# Interface mutations in a minibinder against an Xcc1710-like protein

The starting design was a 63-residue minibinder that laid two helices against its target, an Xcc1710-like domain-containing protein from Comamonadaceae. All structures and binding outcomes described here were computed, not measured.

Target sequence: MKLQADTPQPTSIIAYGEGWLQLPEHRYEQSVLLTSDGEHHVWACSSFEALTQQQMADLAVVARSAQVVLLGSGKRTRFPPAAWLRPFMAMQVGLESMDTAAACRTFNVLAGEGRKVVAALIVER

Starting binder sequence: MSKRELRRLFRKFFRKLFKEFRKRSGDGNDRAGLRIIVRLAAFLFEEIDKYGDDPDEYDFPAQ

Here is the predicted structure of the unmutated complex.
């Protein structure tokens, strides 16, 4: 599944498929943590079932300056337990969970409008 | 209208909506309102993926 932004940016998500995610100059075959200001790296979360409360807490700290945090939950929409969102509420950072395909599209829209966004994208086979 | 055309239309719509929301919020700090708009975008993008029985192809540019 190919995604494209109106104005190409280093962090625009170009395409997404089973087990992979494509940025303009980097192909990930693993989960990705991606920011609207161009930083990206492997996120050590192999599946939604492997997601931990500590990983969510760590994400809240990484994303504390973001206007919104997107959790791409993989192949289908799934939500972490509500208790795991307490660090986000404490930091007043909005977290929104959706399947990864929707997160990619939403990320491109928000980043293209110049918003500070962090996307934690679970890439599952 | 195809899934691809519908996704493109909604992407354009939400771009304009986020831009207008920023203008009306002044400094862009209304996080509750922003979250609502993001939830709506996520819902619509996910619903498009469920729409019809057509195979899902690559997304196209936002042009």

The binder's first helix placed F18 against target V109 and L110, with K19 and R22 meeting target E113. Its second helix set L34, V38, A42 and F45 along the target surface, paired R35 and R39 with target E96, and extended E46 to target T77 and D99. The C-terminal tail lay near the target's N-terminus. Each mutant was made from, and compared with, the best design so far, termed the reference.

## R22E and D56I

Binder R22 hydrogen-bonded to the backbone of target E113 and lay against target R115, whereas binder D56 had no stable contact. Modelled in complex, the R22E/D56I mutant was seemingly a weaker binder and was set aside. I56 reached target A15 and Y16, but E22 only grazed R115, the hydrogen bond disappeared and the binder shifted. That bond may have mattered more than relieving repulsion between the arginines, although neither mutation was tested alone.

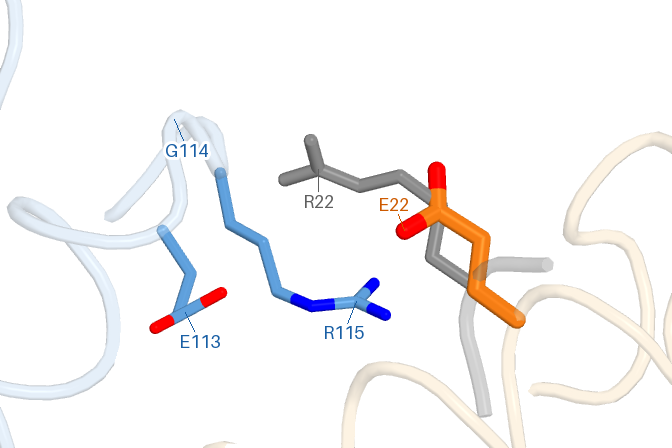
R22E near target E113, G114 and R115, with the old side chain in gray, the new in orange and target residues in blue. In every panel, a dashed line is a polar contact in that particular model; the text counts only contacts that most of the models share.

## R39M and F60A

Binder R39 formed a salt bridge with target E96, while F60, in the binder's tail, had no persistent partner. In silico, the R39M/F60A mutant's affinity declined relative to the reference, which was retained. M39 still touched E96 but could not pair with its charge, and A60 made no lasting contact. The lost salt bridge was a plausible cause, though an indirect effect of F60A could not be excluded.

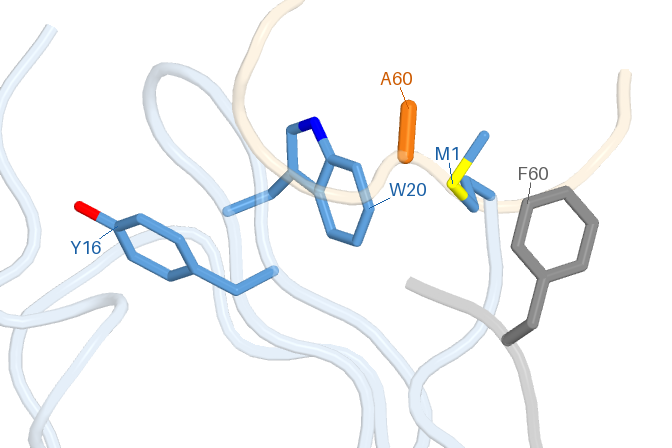
F60A near target M1, Y16 and W20, with the old binder superimposed on the new pose.

## F14L and K19R

In the binder's first helix, F14 brushed target V109 and K19 rested against target E113. The F14L/K19R mutant outperformed the reference in predicted binding and replaced it. L14 remained marginal to V109, whereas R19 added a salt bridge with E113. Elsewhere, binder Y58 met target Y16 and binder F60 formed a backbone hydrogen bond with target I14, while binder R15 and D59 lost their salt bridges. Arginine's longer reach may have suited E113, but the gain could be assigned only to the pair.

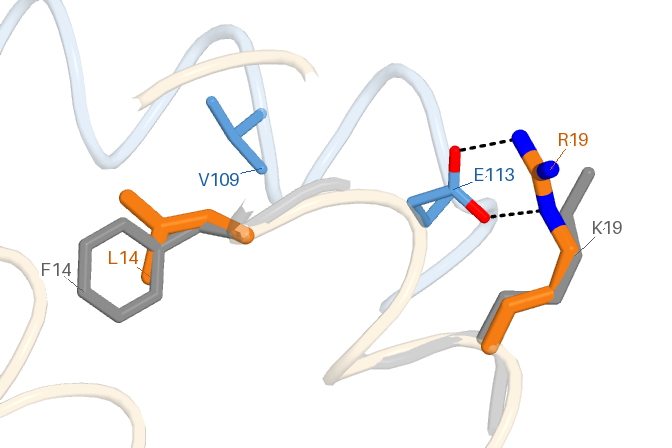
K19R and F14L beside target V109 and E113.

## E57M

Binder E57, in the tail, lay against target W20. With E57M, the binder was predicted to bind as before, and the mutation was not kept. Methionine touched the same tryptophan, suggesting that this contact did not depend on charge.

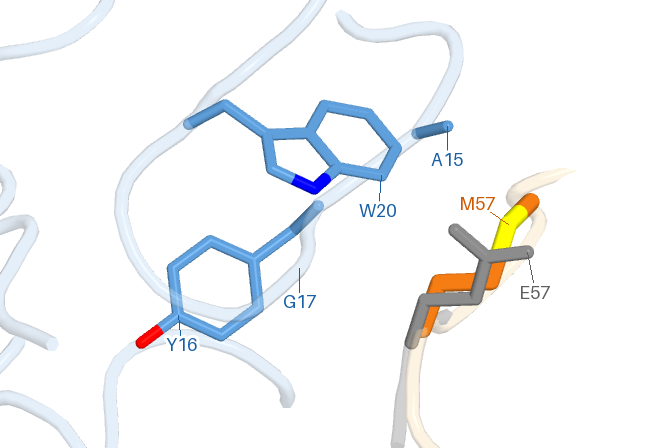
E57M with target A15, Y16, G17 and W20.

## R22H and D49Y

Binder R22 donated a hydrogen bond to the backbone of target E113, and binder D49 sat near the similarly charged target D99. When R22H and D49Y were introduced, the computed verdict was severe impairment, so the reference stood. Y49 contacted target R105, but H22 lost the hydrogen bond and only skimmed target R115. Binder R7 also parted from R105, and binder R15 from E113. Histidine, like glutamate, probably could not replace arginine as a long hydrogen-bond donor, though the bulky tyrosine may have contributed.

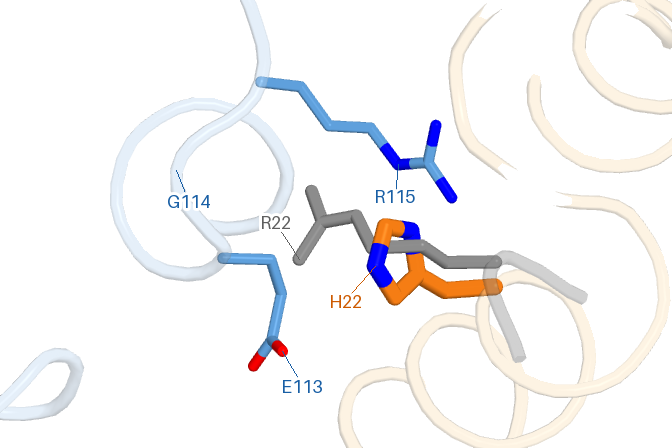
R22H beside target E113, G114 and R115.

## F18L

Binder F18 covered V109 and L110 on a target helix. The F18L mutant was predicted to associate more readily than the reference and was carried forward. L18 kept the contact with L110 and exchanged V109 for target E113. This single mutation suggested that a smaller, branched hydrophobic side chain fitted the site better than a rigid aromatic ring.

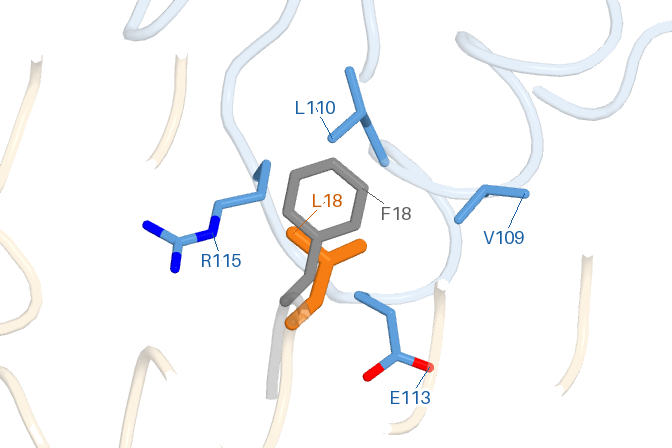
F18L among target V109, L110, E113 and R115.

## L18Y

Binder L18, seated against target L110 and E113, was next changed to tyrosine. The modelled mutant appeared a far weaker binder, and leucine was retained. Y18 touched E113 and hydrogen-bonded to target R115 but no longer reached L110, while binder R31 and R35 lost packing against target Q92 and G94. The new polar bond apparently could not compensate for placing a large, hydroxyl-bearing ring at a hydrophobic site.

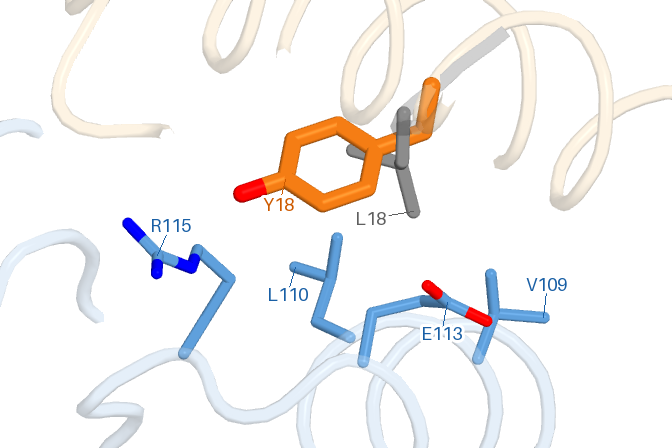
L18Y among target V109, L110, E113 and R115.

## E46D

Binder E46 hydrogen-bonded to target T77 and the backbone of target D99, and it lay against both, as well as target M98 and A102. The computed affinity of E46D fell below that of the reference, so glutamate stayed. D46 lost these contacts yet remained near the negative charge of D99. Being one methylene shorter, aspartate probably kept the repulsion without reaching far enough to pack.

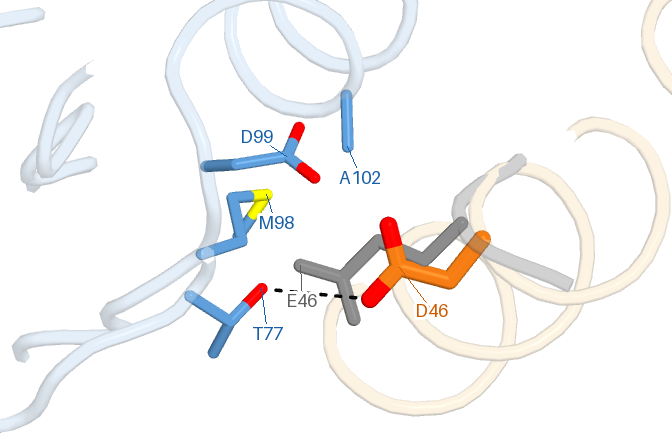
E46D with target T77, M98, D99 and A102.

## Y58F and F60P

In the reference, binder Y58 touched target Y16 and A101, and binder F60 contacted target I13 through Y16, C104 and R105. Their backbones hydrogen-bonded to those of Y16 and I14, respectively. Predicted binding of Y58F/F60P paralleled the reference, and neither mutation was adopted. Both hydrogen bonds vanished and P60 disengaged, but F58 spread onto A15, C104 and R105. One aromatic ring may thus have partly substituted for the other.

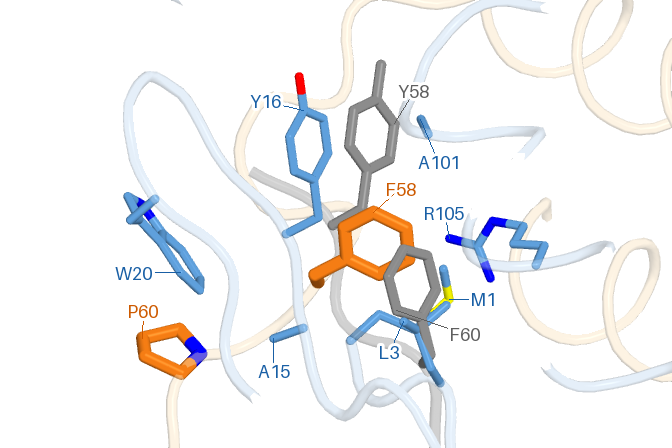
Y58F and F60P with nearby target residues, including A15, Y16, W20, A101 and R105.

## R35L and F60Y

Binder R35 touched target G94 and formed a salt bridge with target E96, while binder F60 occupied the patch around target I14. With R35L and F60Y, the binder was expected to bind about as tightly as before, leaving the reference unchanged. L35 lay against target V68, G94 and E96, and Y60 contacted only target A15 and W20. Added hydrophobic packing at position 35 may have offset the lost salt bridge and tail contacts.

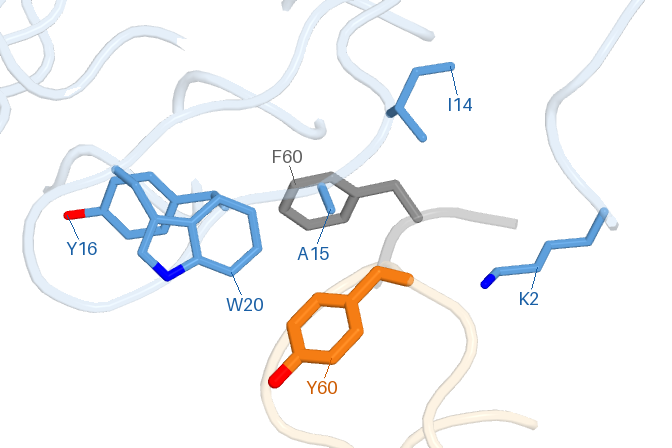
F60Y near target K2, I14, A15, Y16 and W20, with the old binder overlaid on the new pose.

## G28Q

Binder G28, in the loop between the helices, had no consistent target contact in the reference. The computed verdict for G28Q was no change, and glycine was kept. Q28 likewise found no partner, consistent with a side chain facing solvent.

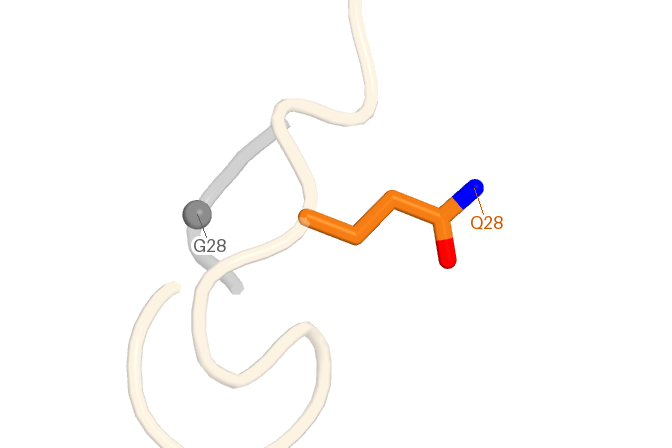
G28Q, with the old binder superimposed on the new pose and no target residue near enough to draw.

## R7D and R35N

Binder R7 lay against the similarly charged target R105, and binder R35 paired with target E96. The R7D/R35N mutant was predicted to associate as readily as the reference and was not carried forward. D7 gained a salt bridge with R105, whereas N35 only brushed target G94 and E96, and binder F60 lost hold of target I14. Gains and losses may have cancelled, or neither position mattered much.

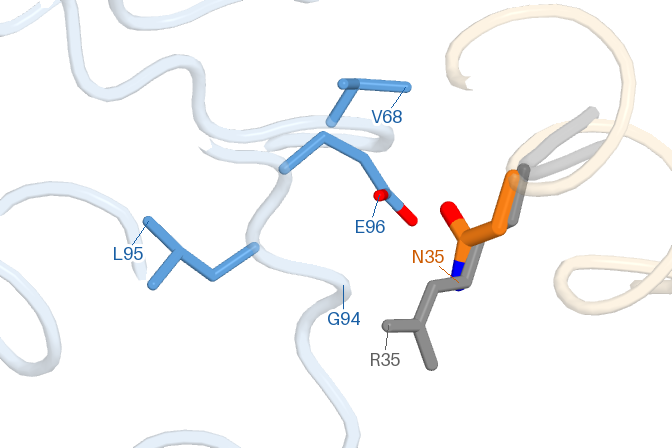
R35N beside target V68, G94, L95 and E96.

## E46Q and D56N

Binder E46 hydrogen-bonded to target T77 and the backbone of the acidic target D99, while binder D56 lay near target E18. Modelled with E46Q and D56N, the design seemed no different as a binder, and the reference was kept. Q46 preserved glutamate's packing and both hydrogen bonds, and N56 lightly touched target Y16, G17 and E18. Together with E46D, this suggested that length mattered more than charge at position 46.

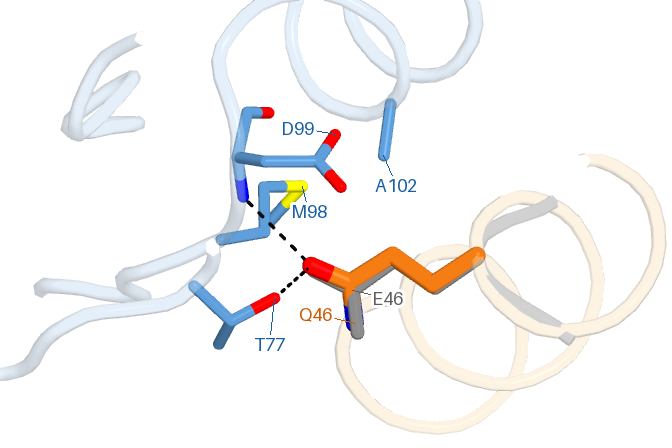
E46Q with target T77, M98, D99 and A102.

## E46M and Y58W

Binder E46 nestled among target T77, M98, D99 and A102, and binder Y58 rested on target Y16 and A101. In silico, the E46M/Y58W mutant's affinity was on par with the reference, which remained in place. M46 retained the packing without the hydrogen bonds. W58 extended onto target A15, C104 and R105, while binder F60 gave up several contacts. Methionine's reach may have sufficed, although tryptophan could have masked a loss.

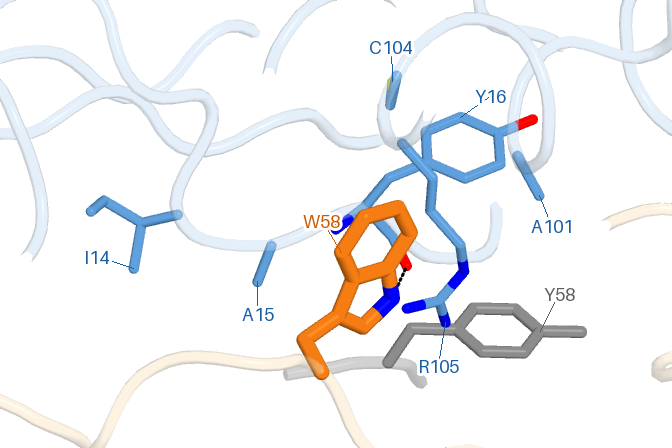
Y58W near target I14, A15, Y16, A101, C104 and R105, with the old binder overlaid on the new pose.

## F10A and F21I

In the binder's first helix, F10 had no sustained target contact and F21 only grazed target R115. Predicted binding of F10A/F21I surpassed the reference, and both mutations were adopted. A10 remained out of contact and I21 still only grazed R115, while binder R31, R35 and E46 each lost some packing. The contacts did not explain the improvement.

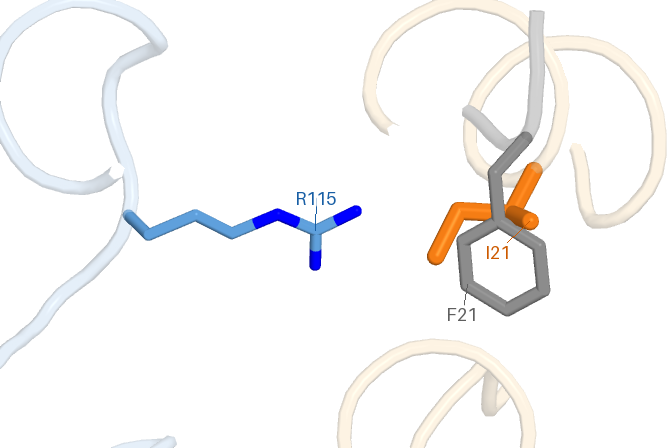
F21I beside target R115.

## L18Y and D49I

Binder L18 contacted target L110 and E113, and binder D49 lay near target D99. With L18Y and D49I, the binder was predicted to bind far more loosely, and both were discarded. Y18 again exchanged L110 for a hydrogen bond to target R115, I49 made no stable contact, and binder V38 left target V68 and L110. Because L18Y alone had behaved similarly, tyrosine was the likelier cause.

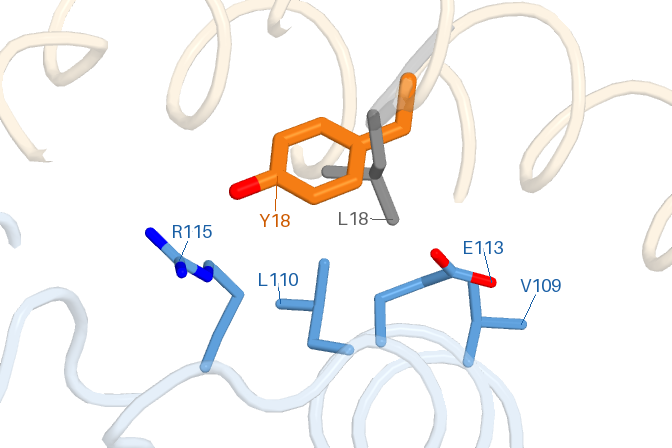
L18Y with target V109, L110, E113 and R115.

## The final design and the target's preferences

The best design was the F10A/F21I mutant, which also carried F14L, F18L and K19R. Its predicted binding was far better than that of the start, and its interface was modelled with confidence.

Final binder sequence: MSKRELRRLARKFLRKLLREIRKRSGDGNDRAGLRIIVRLAAFLFEEIDKYGDDPDEYDFPAQ

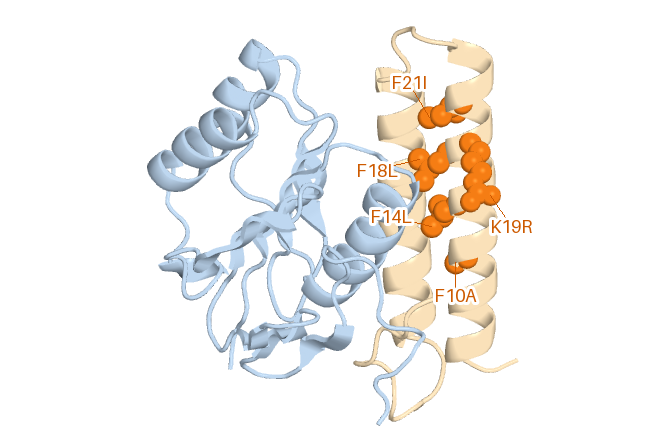
The final complex, with the target in pale blue, the binder in pale orange and side chains differing from the start as orange spheres.

The predictions favored a compact hydrophobic side chain at binder position 18, against target L110: leucine ranked above phenylalanine and far above tyrosine. Binder L34, V38, A41, A42 and F45 extended the nonpolar face across target V68, L110, T106, M98 and A102, although these positions were never varied.

Around that face, the predictions favored long side chains. Binder R19 and R22 engaged the side chain and backbone of target E113, and binder R39 paired with target E96, though the evidence for each came from double mutants. Binder position 46 appeared to need enough reach to meet target T77 and D99, which glutamate, glutamine and methionine all supplied. Binder positions 7, 28 and 35 tolerated the mutations tried, and the tail accepted several arrangements that kept an aromatic ring near target A15 and Y16.

The predictions argued most directly against tyrosine at binder position 18 and aspartate at 46, and more tentatively against giving up the arginines at 22 and 39.